The target is a response regulator receiver protein from Solidesulfovibrio.

Target sequence: MKTTVSILLVEDDLINRIALYRFFSKKGYVVHPAKDGKEALEIYSKNEFDLIIMDLVMPELDGAETARKMRFISNNTNGNYPPIIIITAVDHRAQNLEKIFRAGVDRVVQKPIEHAQLLECIDEILLLKQTNEKTTSRS

Starting nanobody, numbered sequentially along its chain: QVQLVETGGGLVQPGGSLRLSCTASGFTFSNYFMNWVRQAPGKGLEWLSGISGDGGGTYYVDSVKGRFTISRDNAKNTLYLQMNSLQPDDTAVYFCARDGKGVISFRGGFAYWGQGTQVTVSS

The predicted pose of the binder on its target:
Amino acid sequence: MKTTVSILLVEDDLINRIALYRFFSKKGYVVHPAKDGKEALEIYSKNEFDLIIMDLVMPELDGAETARKMRFISNNTNGNYPPIIIITAVDHRAQNLEKIFRAGVDRVVQKPIEHAQLLECIDEILLLKQTNEKTTSRS
Amino acid sequence: QVQLVETGGGLVQPGGSLRLSCTASGFTFSNYFMNWVRQAPGKGLEWLSGISGDGGGTYYVDSVKGRFTISRDNAKNTLYLQMNSLQPDDTAVYFCARDGKGVISFRGGFAYWGQGTQVTVSS
Repeated sequence: MKTTVSILLVEDDLINRIALYRFFSKKGYVVHPAKDGKEALEIYSKNEFDLIIMDLVMPELDGAETARKMRFISNNTNGNYPPIIIITAVDHRAQNLEKIFRAGVDRVVQKPIEHAQLLECIDEILLLKQTNEKTTSRS
Repeated sequence: QVQLVETGGGLVQPGGSLRLSCTASGFTFSNYFMNWVRQAPGKGLEWLSGISGDGGGTYYVDSVKGRFTISRDNAKNTLYLQMNSLQPDDTAVYFCARDGKGVISFRGGFAYWGQGTQVTVSS
């Protein structure tokens, strides 16, 4: 069983990126920050992660398009397939959710988010991933 | 206080249809994204479908798209799954699930679950 969880954190706001980096690092996660989708994809192609946490709204390459490209990379390299959590300021239209769903995103979390609530979400999705990997190897 | 109760499971022949229902209580049903998941014998949980609180957005895993239809009746606090063209591989316990506040889960990780209803597809 893996004892250290690695997170790719994609956040274009410097202050929030530093705050989340420090928060997750204090909790014992190994955190790899990225300032935008382009940098995130470069890091993703060279490293394995247990979880991706990413903003939806980012300059040039939004979180949904970034997630879709990450899924493409994983499918073409037989790489790992980490859960992706998208964070967004406003939950609205079925239209926005459709793009995020089709990108292969596992969770959408509405801002502002309390860090305790985010930790609970992370714990739940990592436990589910661990359970599914054990059972899917049998079929 | 949150309760989700599934009904409508049973034994059906291949090619048959079933309609599952999930009655919700203890929360404002229309405010929450709702989901159907299943667990086949010896397998992990598989997310099947989700629906937005107002019913305007519906989402499906590829394996059930075109065969299963999720819907909700917010006046009756009830979630539905219409399952058509059932095959033996659809045999599983089916659960309805609600997301946590401010969270939409497309692929697992739910705060509240029902007890499940058994669907068996066998000739």

Every structure and binding outcome described here was predicted by computation, and none was measured.

In trial 1, with G102Y+I104M in place, predicted binding was weaker than for the running best, the starting design. In the binder's CDR3 loop, G102 and I104 had formed backbone hydrogen bonds with target Q110 and V108, respectively, and I104 had rested against target L97. The variant could not be placed reliably on the target. Either new side chain may have disturbed this close backbone pairing.

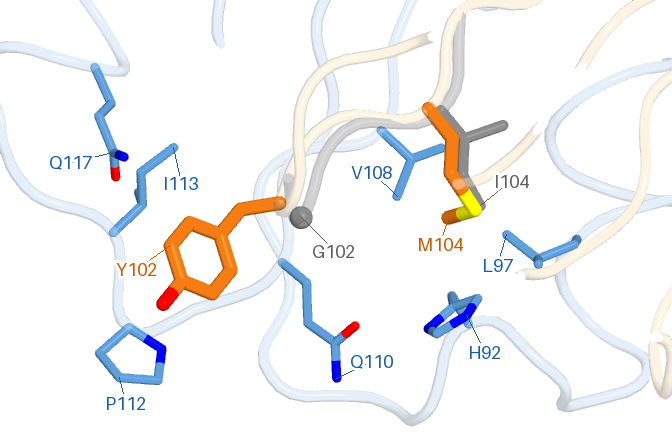
G102Y+I104M is shown near target L97, V108 and Q110, with old side chains gray, new ones orange and target residues blue. In every panel, a dashed line is a polar contact in that particular model; a bond that most other predictions lack is treated as absent in the text.

Trial 2 introduced Y59D+S105W, and the predicted call was worse. Binder Y59, in CDR2, had lain against L97, E98 and F101 on a target helix, while binder S105 had touched and hydrogen-bonded to target R107. No dependable complex emerged. Aspartate would bring negative charge toward E98 and tryptophan might crowd R107, so either could have been responsible.

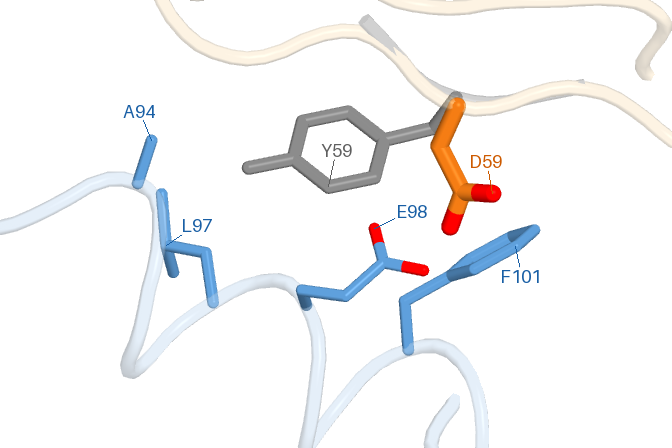
Y59D is overlaid on the earlier design's pose beside target L97, E98 and F101.

In trial 3, the R107K+G108S variant lost predicted affinity. Binder R107 had leaned on target D106, and the backbone of binder G108 had hydrogen-bonded to the target's own R107. The new binding geometry was uncertain. Since lysine keeps the positive charge, that charge alone was apparently not enough to hold the altered loop in place.

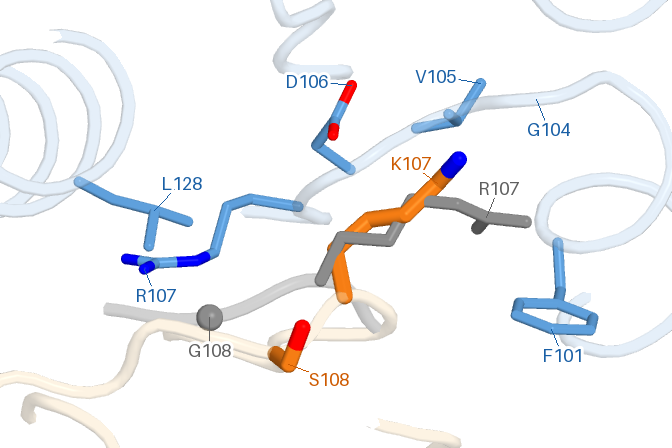
R107K+G108S is shown with target D106, R107 and L128.

In trial 4, computed affinity after S52T+G100H stood above that of the running best. Neither original residue had made steady contact. In CDR2, binder T52 now grazed target L97, while in CDR3 binder H100 settled against target E120 and hydrogen-bonded to target E124. Binder S105 lost its packing against target R107. Histidine offers acidic side chains a polar ring that glycine lacks, a plausible source of the gain, although the mutations were not tested separately. Both were carried forward.

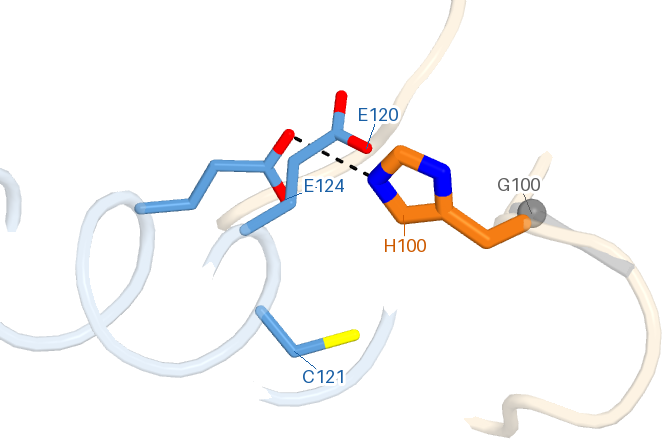
G100H is shown with target E120, C121 and E124.

In the H100T variant of trial 5, modelled recognition of the target was poorer than in the running best. Threonine kept the hydrogen bond to target E124 but lost the contact with E120, and the binder shifted. Binder T52 met target H92, and binder Y59 hydrogen-bonded to the H92 backbone while leaving target E98 and F101. Binder D62 also approached the like-charged target E98. The hydrogen bond alone therefore seemed insufficient to replace histidine, which stayed.

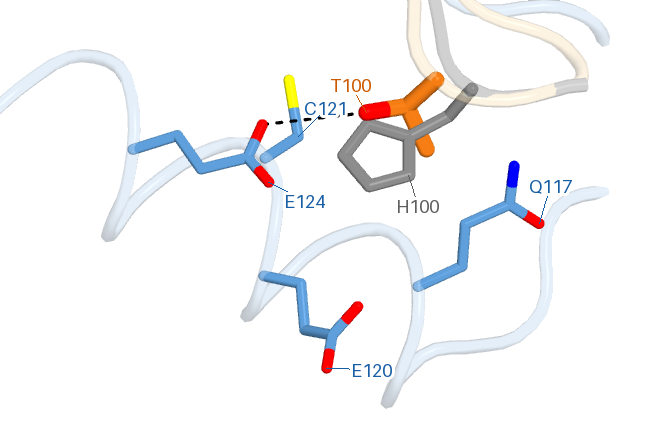
H100T is shown beside target Q117, E120 and E124.

In trial 6, with F106L in place, predicted binding was far weaker than for the running best. Binder F106 had nestled against target F101 and D106 and formed a backbone hydrogen bond with D106. With leucine, no convincing arrangement was found. Leucine is also hydrophobic, so this single mutation suggested that the size and flat aromatic face of phenylalanine mattered.

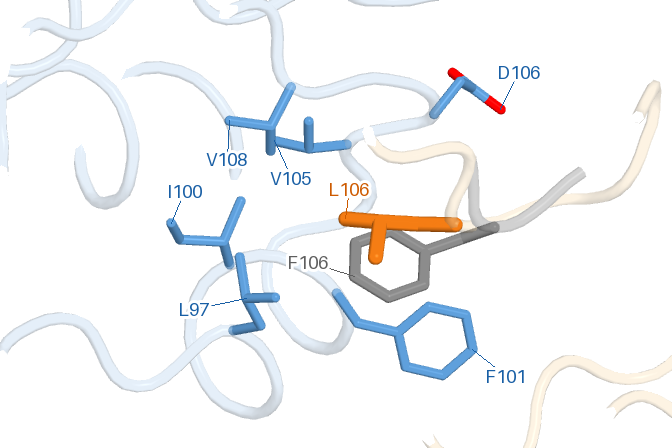
F106L is shown among target L97, F101 and D106.

For G57P+V103L in trial 7, the computed verdict was worse. Binder G57 had only brushed target A94, whereas proline sat firmly against it. Binder L103 kept valine's contacts with target R107 and V109 and also reached C121. These added contacts did not explain the loss. Strain from a rigid proline or a bulkier leucine was one possibility.

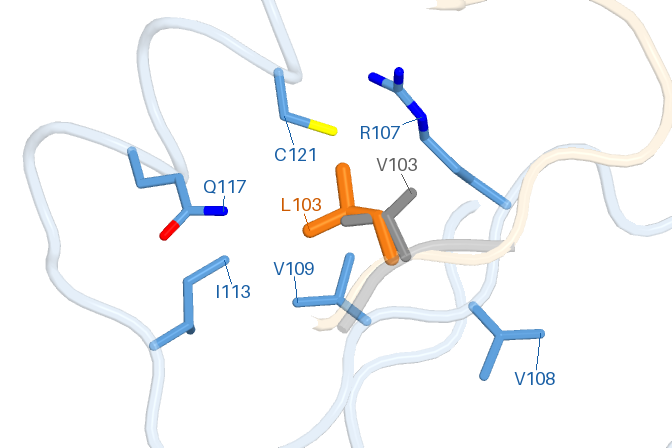
V103L is shown with target R107, V109 and C121.

In trial 8, the G56D+Y59N variant was predicted to lose affinity. Binder position 56 gave up its light touch on target A94. Binder N59 still met target L97 and F101, but lacked tyrosine's contact with E98 and its hydrogen bond to the A94 backbone. Elsewhere, binder F106 gained contact with target V108. Asparagine may have covered too little of the helix, though the aspartate could also have contributed.

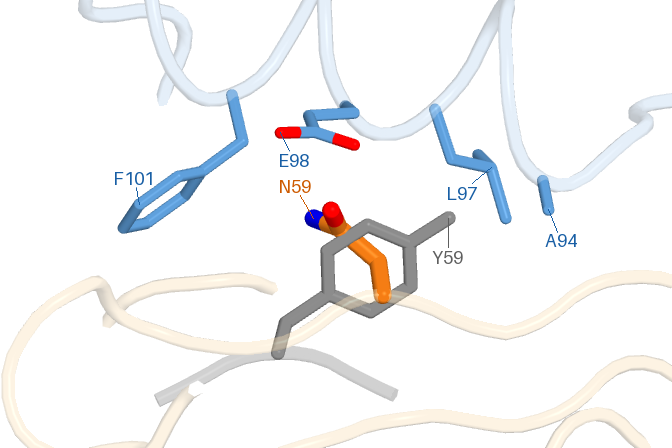
Y59N is shown beside target A94, L97, E98 and F101.

In trial 9, predicted affinity after R107M stood far above that of the running best. The binder's arginine had lain against target D106 and formed a salt bridge with it. Methionine gave up the bridge, kept the packing and reached I125 and L128 on a target helix as the binder shifted. Covering these hydrophobic residues with a flexible, nonpolar chain probably outweighed the ion pair, which has to compete with water. R107M joined S52T+G100H in the running best.

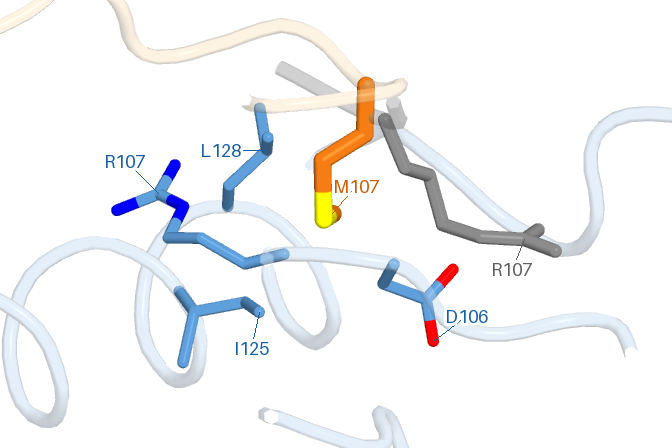
R107M is shown with target D106, I125 and L128.

In the I104L+M107I variant of trial 10, predicted recognition was far poorer than in the running best. Binder I104 had touched target H92 and L97 while pairing with the V108 backbone, and binder M107 had spanned target D106, I125 and L128. The variant had no trustworthy placement. Both mutations preserved hydrophobicity but changed branching, suggesting that shape mattered at one or both positions.

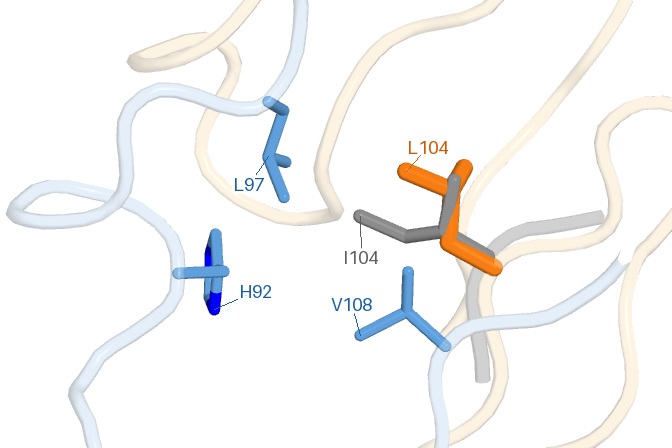
I104L is shown with target H92, L97 and V108.

Trial 11 put F106L in place again, now alongside M107, and expected binding was far weaker than for the running best. The binder's phenylalanine had contacted target L97, F101 and D106, with its backbone still bonded to D106. Once more, the leucine variant's position remained unresolved. The methionine's contacts evidently did not make the neighbouring ring dispensable.

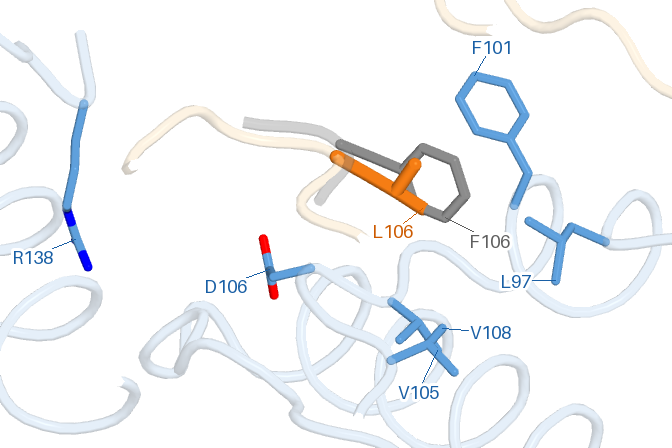
F106L is shown near target L97, F101, D106 and V108.

Trial 12 tested Y59G+S105V, and the predicted call was far worse. Glycine removed the binder ring that had covered target L97, E98 and F101, while valine removed the hydroxyl of a serine that had hydrogen-bonded to target R107. The complex was too uncertain to read new contacts from, and either loss could have mattered.

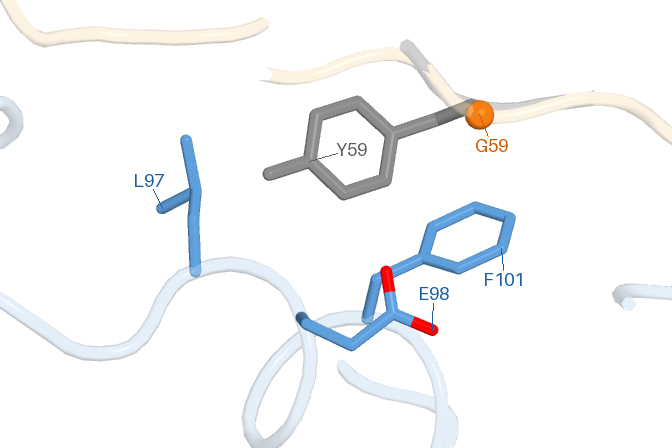
Y59G is superimposed on the earlier design's pose with target L97, E98 and F101.

In trial 13, the Y59K+D99L variant suffered a large loss of predicted affinity. Binder D99 had sat near the like-charged target E124, so leucine might have eased a repulsion, and lysine at binder position 59 might have paired with target E98. Yet no reliable binding mode appeared. Losing tyrosine's broad contact with target L97 and F101 may have cost more, or D99 may have helped shape CDR3.

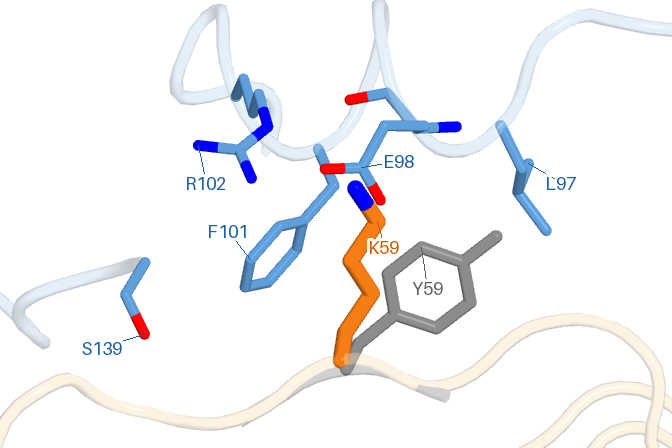
Y59K is laid onto the earlier design's pose near target L97, E98, F101 and R102.

In trial 14, modelled affinity after V103E+G108W stood far below that of the running best. Binder V103 had rested on target R107, and binder G108 had skimmed target R107 and L128. The variant's orientation could not be established. Glutamate might have attracted the arginine, but it replaced a nonpolar contact, and tryptophan may have been too large for the loop.

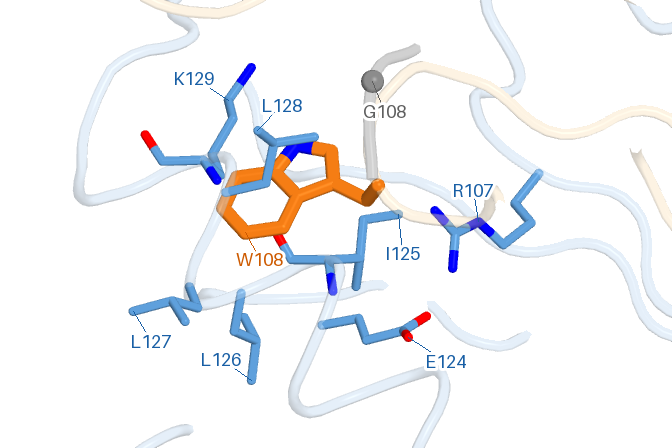
G108W is overlaid on the earlier design's pose beside target R107, E124, I125 and L128.

In the F33V+F106M variant of trial 15, computed recognition was far poorer than in the running best. Binder F33, in CDR1, had shared target L97 with binder F106, which also met target F101 and D106. No credible complex resulted when both rings were removed. This fitted a need for an aromatic residue at binder position 106, although the effect of F33V could not be separated.

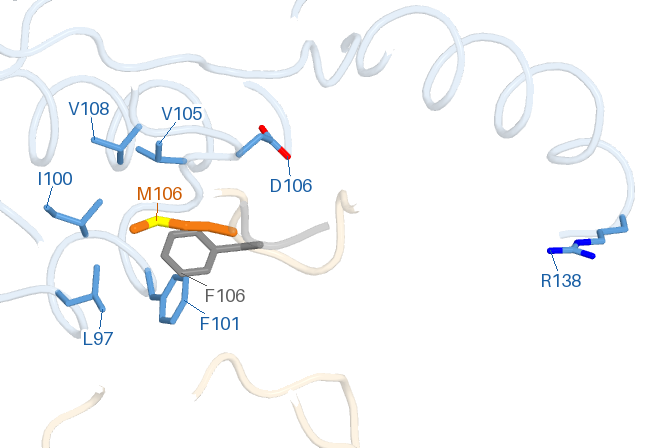
F106M is shown among target L97, F101 and D106.

The overall best design carried S52T+G100H+R107M. It was predicted to bind far better than the start, with moderate confidence in its modelled interface.

Final sequence: QVQLVETGGGLVQPGGSLRLSCTASGFTFSNYFMNWVRQAPGKGLEWLSGITGDGGGTYYVDSVKGRFTISRDNAKNTLYLQMNSLQPDDTAVYFCARDHKGVISFMGGFAYWGQGTQVTVSS

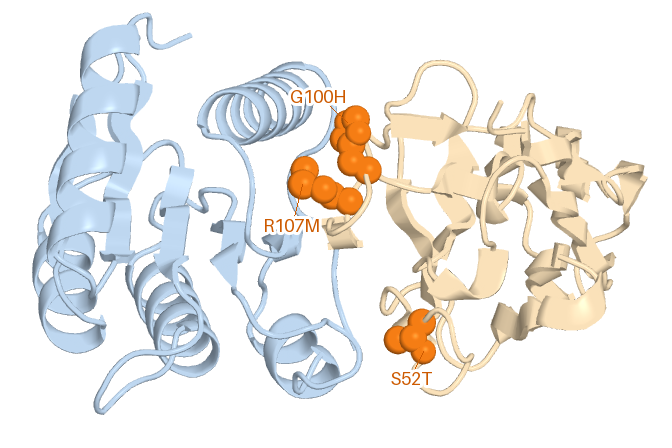
The whole final complex is shown with the target pale blue, the binder pale orange and the side chains of S52T+G100H+R107M as orange spheres.

Against this target, the predictions favored a CDR3 whose backbone paired with target Q110, V108 and D106 through binder G102, I104 and F106, while binder V103 and S105 engaged target R107. They also favored aromatic cover for target L97 and F101, supplied by binder F33, W47, Y59 and F106. The clearest side-chain preferences in the binder were phenylalanine at 106 and a flexible, nonpolar methionine at 107, reaching target I125 and L128. Histidine was preferred to threonine at binder position 100, although it made no steady contact in the final model.

The predictions argued against leucine at binder position 106 and a return to arginine at 107. Less certainly, because the mutations came in pairs, they also argued against replacing binder Y59, enlarging G102 or G108, putting nonpolar bulk at S105, or altering the branching of I104 and M107.